A phenylalanine that meets two of the binder's helices is the landmark of this site on a STAS domain-containing protein from Lentisphaerota. Around it lies a mix of hydrophobic, polar and charged side chains.

The target sequence is: MKESDLLISHRDGVYFVKVCGRANFEYAVPLRELAMTLDHFKCVRMDMSECLAMDSTFMGVLSMIGLKAKKTGAQVELANASDFLTKLLRDLGVVKLFDFVTGDNSVGTAEYNQAGRKSDLLTTAETVTEAHETLVRADEANADKFDQVIEFTKQDVERLRKKKEEDRKGK

The starting design, an 84-residue minibinder, is: EKIKSKYYRFLNNSPYLKKLNKEKQKKYSKVLDKLLEEAKKGKFESADEVDDKIEEIAKELGLDPKVINEFLDFEYFLIKILNQ

A model of the two together, with the target as the first chain:
């Protein structure tokens, strides 16, 4: 069984991302960090050859990248995704955001860096919220599935923001 | 407690679980019950650890691994419950 991991490399406007194991919500956090820093990029290439599963948070963040790519004329390539993973994306109505490719996806001289996995509770809650809001924006059929997730994570975000503000003021 | 009870009701009332036949719904509820029992032995340190336990339990109960993804979709809340 492959241990879960998220590896990122960048060369000449192309971001190479390798997903190993189960891409759960904890790996969605560093992927969102990438999504937020993307600027003037040509392509994000996701190597899915060792990816066993994705949750909706990870797929929501991937869709944020897909939407940004469409807005700017860049591409998001999903390399060697299994039929199972493709079905997950299709069931959420977001498969059209991506180009599905096959073949050797080895990164030449580029060196992967392991993405940081640990993050504070506020950043995690914000990631879960935004990911599911993105899925609803991409396909309104997702609203019934995720409205409760969004409602509850927004409550966590509000609570955590108030705590952070209290800590900043010294109380 | 109140937060745990709220999240547990959310997980048990998932629209995905309601669409399954009655026998599968019982098995999915058993997965959650067994996972909560496992949490009494100690806190989970990562989502990967919880994922591994869910898969193990589901295999013992004969569930299709692909259907387990609905539990993964609620995992943020599940982990908060498990680590109280």
């Amino acid at each position: 069984m492959k241990e879960s991991d998220l590896l990122i490399s960048h060369r000449d406007g192309v971001y190479f991302v390798k997903v190993c194991g189960r891409a759960n919500f904890e790996y969605a956090v560093p992927l969102r960090e990438l999504a937020m820093t993307l600027d003037h990029f040509k392509c994000v290439r996701m190597d899915m050859s060792e990816c066993l599963a994705m949750d909706s948070t990870f797929m929501g963040v991937l869709s944020m990248i897909g939407l940004k790519a469409k807005k700017t004329g860049a591409q998001v390539e999903l390399a060697n995704a299994s039929d199972f993973l493709t079905k997950l994306l299709r069931d959420l109505g977001v498969v059209k955001l991506f180009d599905f490719v096959t073949g050797d996806n080895s990164v030449g001289t580029a060196e992967y860096n392991q993405a940081g996995r640990k993050s504070d509770l506020l950043t995690t809650a914000e990631t879960v919220t935004e990911a599911h809001e993105t899925l609803v924006r991409a396909d309104e059929a997702n609203a019934d599935k995720f409205d409760q997730v969004i409602e509850f994570t927004k409550q966590d975000v509000e609570r955590l923001r108030k705590k952070k503000e209290e800590d900043r003021k010294g109380k | 407690e109140k937060i745990k009870s709220k999240y547990y009701r959310f997980l048990n009332n998932s629209p995905y679980l309601k669409k399954l036949n009655k026998e599968k719904q019982k098995k999915y509820s058993k997965v959650l019950d067994k996972l909560l029992e496992e949490a009494k032995k100690g806190k989970f340190e990562s989502a990967d650890e919880v994922d591994d336990k869910i898969e193990e339990i589901a295999k013992e109960l004969g569930l299709d691994p692909k259907v387990i993804n609905e539990f993964l979709d609620f995992e943020y809340f599940l982990i908060k419950i498990l680590n109280q």

All structures and outcomes here are computed, and none has been tested by experiment. Each variant is compared with the parent sequence, meaning the best design so far. Mutations are always in the binder.

## Variant 1: A47->Q and I79->V

A47, in helix 3, nestles against target N24, F25 and E26 and makes a backbone hydrogen bond to E26. I79, in helix 4, also touches F25. True or false: A47->Q with I79->V weakens predicted binding?

True, and greatly. No reliable bound arrangement emerges. Alanine's niche may be too small for glutamine, though this variant cannot separate the mutations.

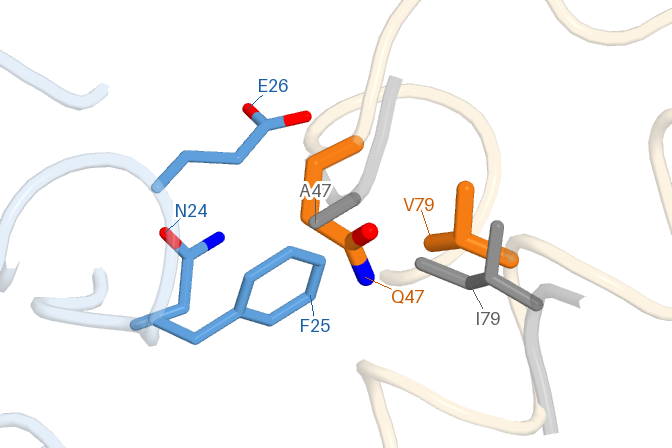
A47->Q and I79->V beside target N24, F25 and E26, with old side chains in gray, new ones in orange and target residues in blue. Here and below, any dashes link polar atoms that lie close in one sampled model; the discussion ignores those that don't recur across predictions.

## Variant 2: Y76->H

Y76 lies against target F25, T124, A125, V128 and T153 and hydrogen-bonds to D156. Is predicted binding tighter or looser after Y76->H?

Much looser, with no dependable placement of the binder. Histidine is smaller and more polar, so it probably cannot both fill this largely hydrophobic pocket and reach D156.

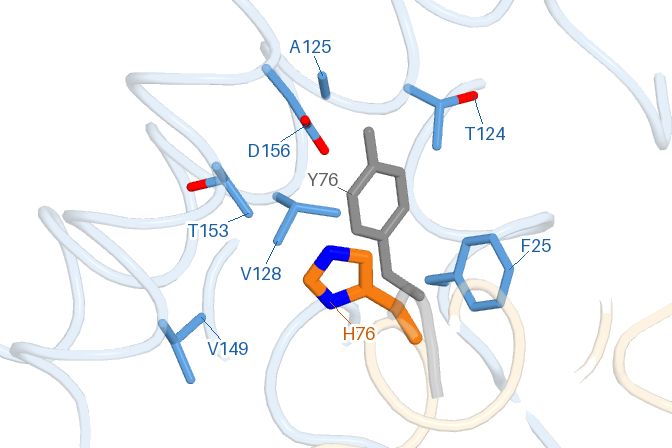
Y76->H with target F25, V128, T153 and D156.

## Variant 3: F10->A and A47->V

F10, in helix 1, covers target Q148, V149 and F152, while A47 sits by N24, F25 and E26. With F10->A and A47->V, would the binder be expected to hold on more firmly?

No, less firmly. A10 reaches only F152, and V47 loses N24 and the backbone bond to E26. Reduced hydrophobic cover and crowding at 47 are both plausible causes.

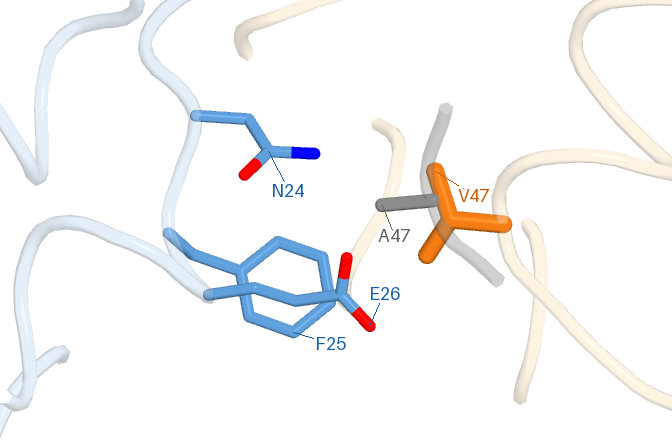
A47->V with target N24, F25 and E26.

## Variant 4: D52->N and I79->L

D52 forms a salt bridge with target R22, and I79 rests on F25. Would dropping D52->N with I79->L from the panel mean missing a better binder?

No, predicted binding is about the same. N52 only grazes target M1 and R22, and L79 brushes F25 and E26. The salt bridge seems dispensable, perhaps because other binder acids also face R22.

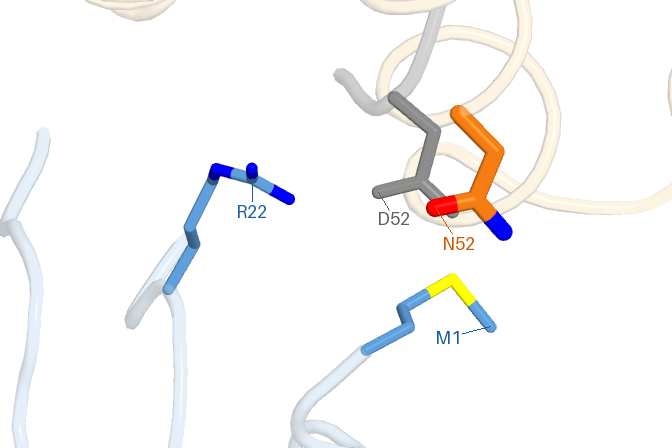
D52->N with target M1 and R22.

## Variant 5: Y76->R and K80->E

Y76 fills the pocket beside target F25. K80 pairs with target D156, near the like-charged R159. True or false: Y76->R with K80->E weakens predicted binding?

True, severely, and the binder finds no credible position. Arginine would put a charge in a hydrophobic pocket, and E80 could repel D156. Either might suffice.

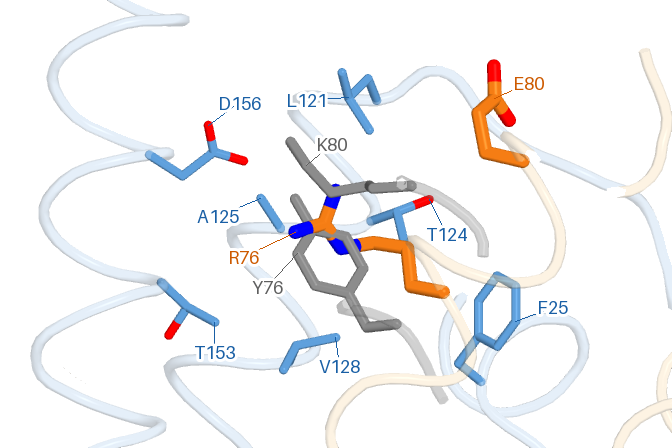
Y76->R and K80->E with target F25, V128, T153 and D156.

## Variant 6: K6->L and D48->Y

K6 leans on target F152. D48 hydrogen-bonds to target N24 and Y27 and forms a salt bridge with R117. Is modelled binding tighter or looser after K6->L and D48->Y?

Looser. L6 touches Q148 as well as F152, but Y48 merely skims target E3 and R117. The binder shifts and loses its salt bridges to R22, suggesting that a bulky ring fits poorly in this polar spot.

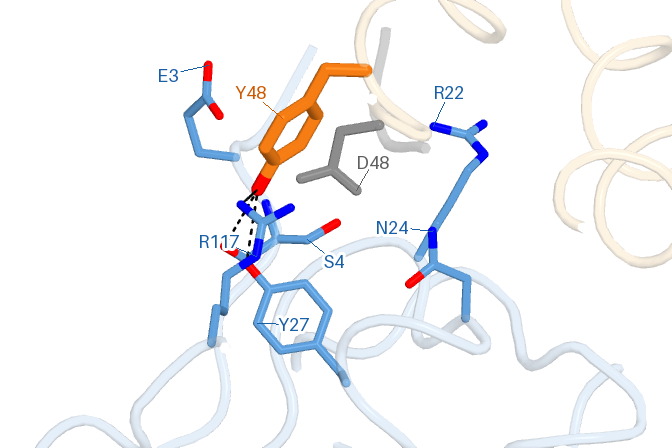
D48->Y with target N24, Y27 and R117.

## Variant 7: D48->V and K66->Y

D48 links target N24, Y27 and R117, and K66 lies on target F84. Would D48->V with K66->Y give a firmer predicted hold?

No, a weaker one. Y66 keeps the F84 contact, while V48 hardly reaches target S4 and N24. Valine's side chain cannot hydrogen-bond, making it the likelier cause.

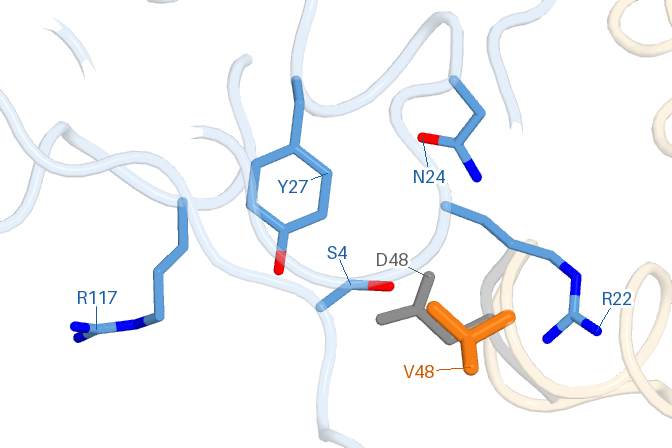
D48->V with target S4, N24, Y27 and R117.

## Variant 8: Y76->F and F77->N

Y76 bonds to target D156 from its pocket, and F77 lies on target V149, F152 and T153. Would skipping Y76->F with F77->N mean missing a better binder?

No, predicted binding falls sharply, leaving no trustworthy complex. F76 lacks the hydroxyl that reaches D156, and N77 replaces a hydrophobic ring with a small amide. Either loss could be responsible.

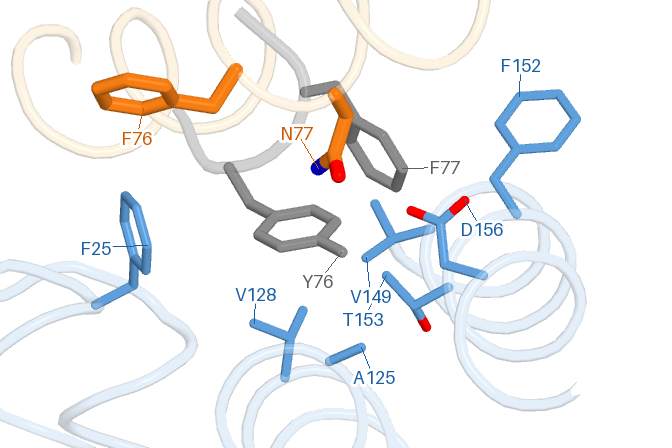
Y76->F and F77->N laid onto the parent's pose, with target F25, V149, F152 and D156.

## Variant 9: L72->Q and E75->R

L72 touches target D55. E75 rests on target F25, close to D55's like charge. True or false: L72->Q with E75->R weakens predicted binding?

True. Q72 touches D55 and S56, and R75 meets D55 but leaves F25. Lost nonpolar packing may outweigh any relief from repulsion.

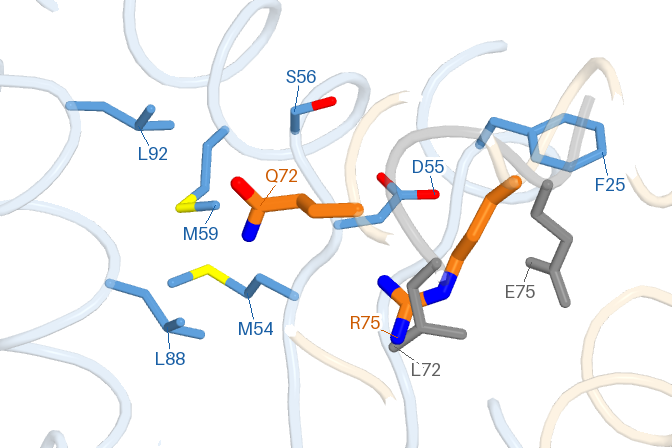
L72->Q and E75->R with target F25, D55 and S56.

## Variant 10: D48->N and I79->V

D48 bonds to target N24, Y27 and R117, and I79 touches F25. Is computed binding tighter or looser after D48->N and I79->V?

Neither, really. N48 keeps the N24 hydrogen bond and V79 stays on F25. A small polar group at 48 may matter more than its charge. Tolerance of V79 also points to A47->Q as the problem in variant 1.

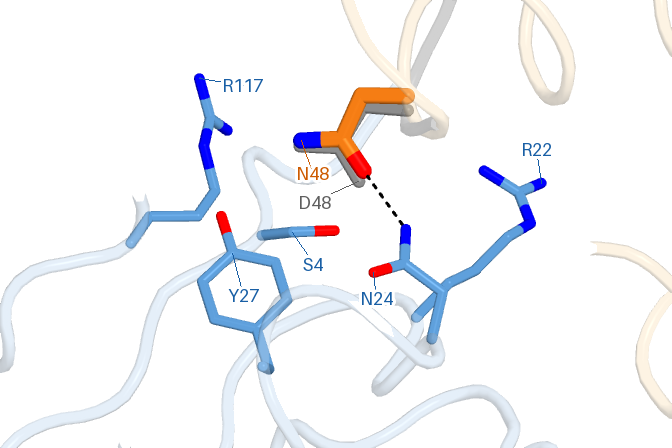
D48->N with target N24, Y27 and R117.

## Variant 11: E75->D

E75 lies on target F25, near D55. Would the binder be expected to grip more firmly with E75->D?

No, about as firmly as before. The shorter acid keeps both the F25 contact and the nearby like charge, which probably explains the unchanged result.

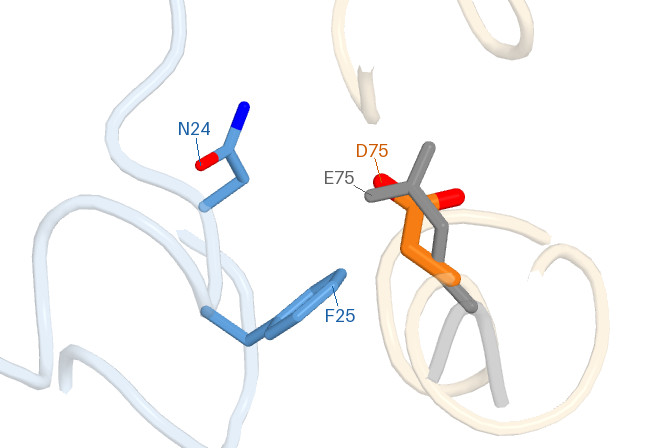
E75->D with target N24 and F25.

## Variant 12: S14->D

S14, in a loop, has no lasting contact with the target. Would leaving out S14->D mean missing a better binder?

Yes, it is predicted to bind better, and it joins the parent sequence. D14 only brushes target Q148, and D48 now packs against target Y27. These small changes do not clearly explain the gain.

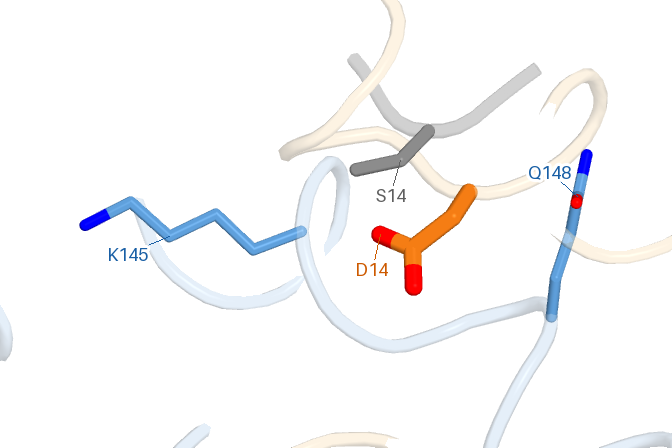
S14->D with target K145 and Q148.

## Variant 13: F10->I and N69->Q

In the current parent, F10 touches target F152 and N69 touches target F84. True or false: F10->I with N69->Q weakens predicted binding?

False, it strengthens, and both mutations carry forward. I10 covers V149 and F152. Q69 keeps F84, adds target L88 and hydrogen-bonds to the backbone of target M54. Binder N13 also bonds to Q148. Glutamine's extra reach and isoleucine's fit may both help.

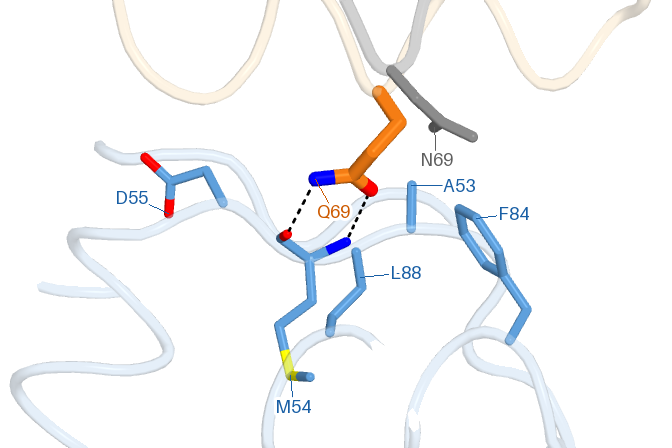
N69->Q with target M54, F84 and L88.

## Variant 14: E70->V and I79->F

E70 makes no consistent target contact, and I79 sits on target F25. Is predicted binding tighter or looser after E70->V and I79->F?

Much tighter, so both enter the parent sequence. V70 stays clear of the target, while F79 lies against F25. Elsewhere, binder P15 meets target D144, and D48 trades Y27 for S4. Ring-on-ring packing is a likely explanation, but an indirect effect of V70 cannot be excluded.

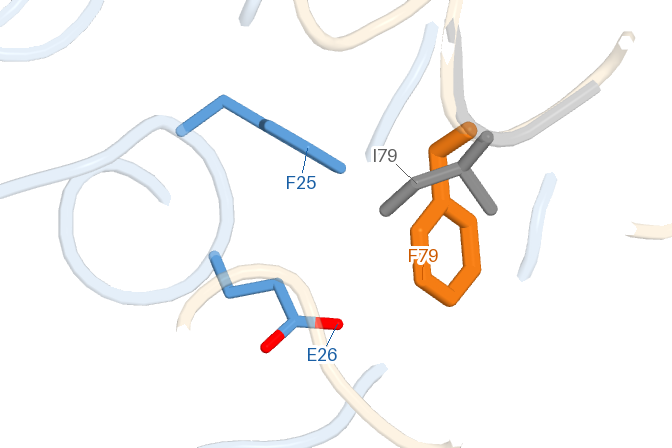
I79->F with target F25 and E26.

## Variant 15: D51->E

D51 rests against target R22 and hydrogen-bonds to N24. Would D51->E give a firmer modelled hold?

No, a far weaker one. E51 keeps both partners and even adds a salt bridge to R22, but binder R9, N13 and P15 lose packing against target F152, Q148 and D144. The longer side chain may push the binder out of alignment.

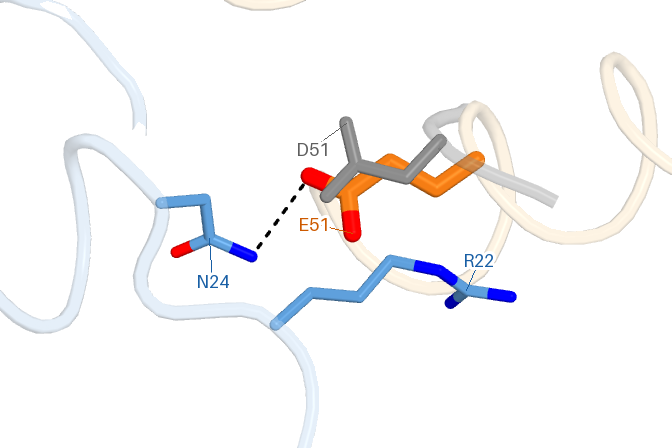
D51->E with target R22 and N24.

## Variant 16: E45->K and D51->E

E45, in a loop, makes a backbone hydrogen bond to target K118, and D51 meets R22 and N24. Would omitting E45->K with D51->E mean missing a better binder?

No, predicted binding declines steeply. K45 preserves the backbone bond and E51 again bridges to R22, while N13 and P15 again lose contacts. D51->E alone does comparable damage, so it probably accounts for this.

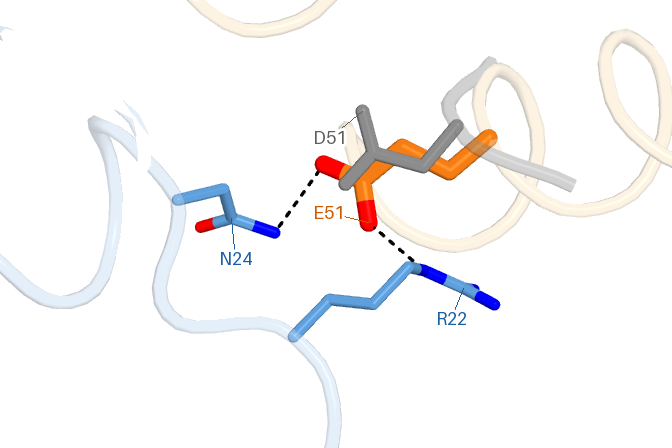
D51->E with target R22 and N24.

## Variant 17: Q84->E

Q84, the binder's last residue, has no regular contact with the target. True or false: Q84->E weakens predicted binding?

True. E84 also stays away from the target. Some distant contacts rearrange, but they offer no clear explanation.

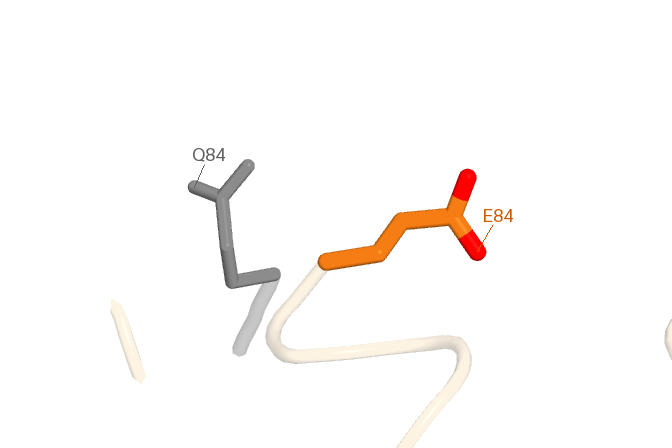
Q84->E, with no target residue close enough to draw.

## Variant 18: D48->P and D52->E

D48 hydrogen-bonds to target S4 and N24 and pairs with R117, while D52 pairs with R22. Is computed binding tighter or looser after D48->P and D52->E?

Much looser. P48 scarcely reaches N24 and E26, E52 loses steady contact, and D51 releases N24. Proline removes the polar group and may disturb helix 3, though E52 could contribute.

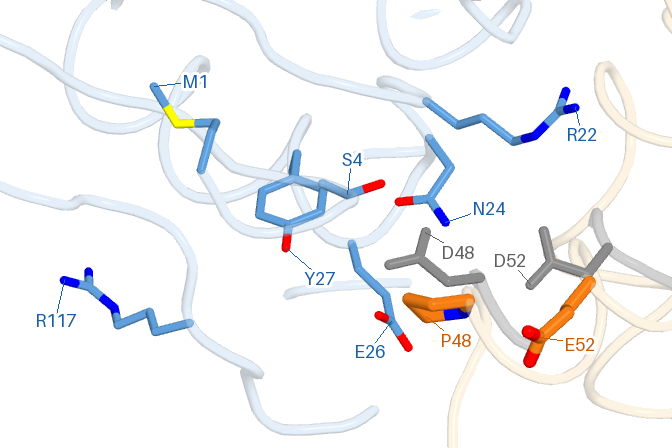
D48->P and D52->E with target S4, R22, N24 and R117.

## What this target wants

The best design is variant 14, which carries F10->I, S14->D, N69->Q, E70->V and I79->F. It has a confidently modelled interface and is predicted to bind far better than the start.

Its sequence is: EKIKSKYYRILNNDPYLKKLNKEKQKKYSKVLDKLLEEAKKGKFESADEVDDKIEEIAKELGLDPKVIQVFLDFEYFLFKILNQ

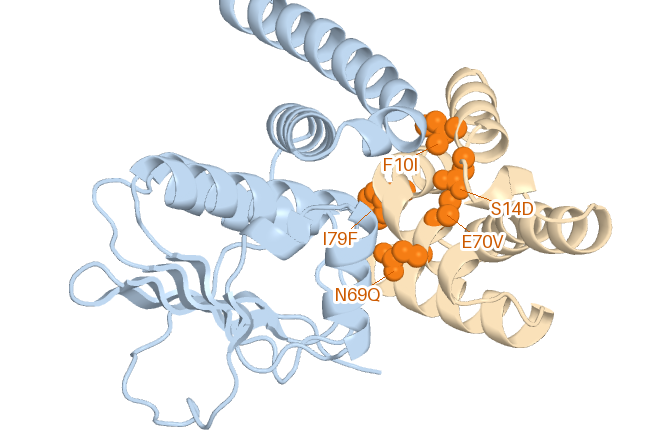
The final complex, with the target in pale blue, the binder in pale orange and side chains that differ from the start as orange spheres.

The predictions favor an aromatic core on binder helix 4: Y76 in the pocket between target F25 and D156, F77 on target V149 and F152, and F79 against F25. Nearby, K80 pairs with D156 and Q69 reaches the target's M54 backbone. From helix 1, hydrophobic I10 extends the cover over V149 and F152. Apart from Y76, the mutations at these positions come in pairs, so individual credit is uncertain.

On helix 3, the predictions favor short side chains around target N24: alanine at 47, aspartate or asparagine at 48, and aspartate at 51. They disfavor enlarging these residues, putting a nonpolar side chain at 48, or placing smaller polar or charged groups in the aromatic core. Salt bridges appear less decisive than fit, since those from 48 and 52 can go with little predicted cost, while adding one through E51 comes with a large predicted loss.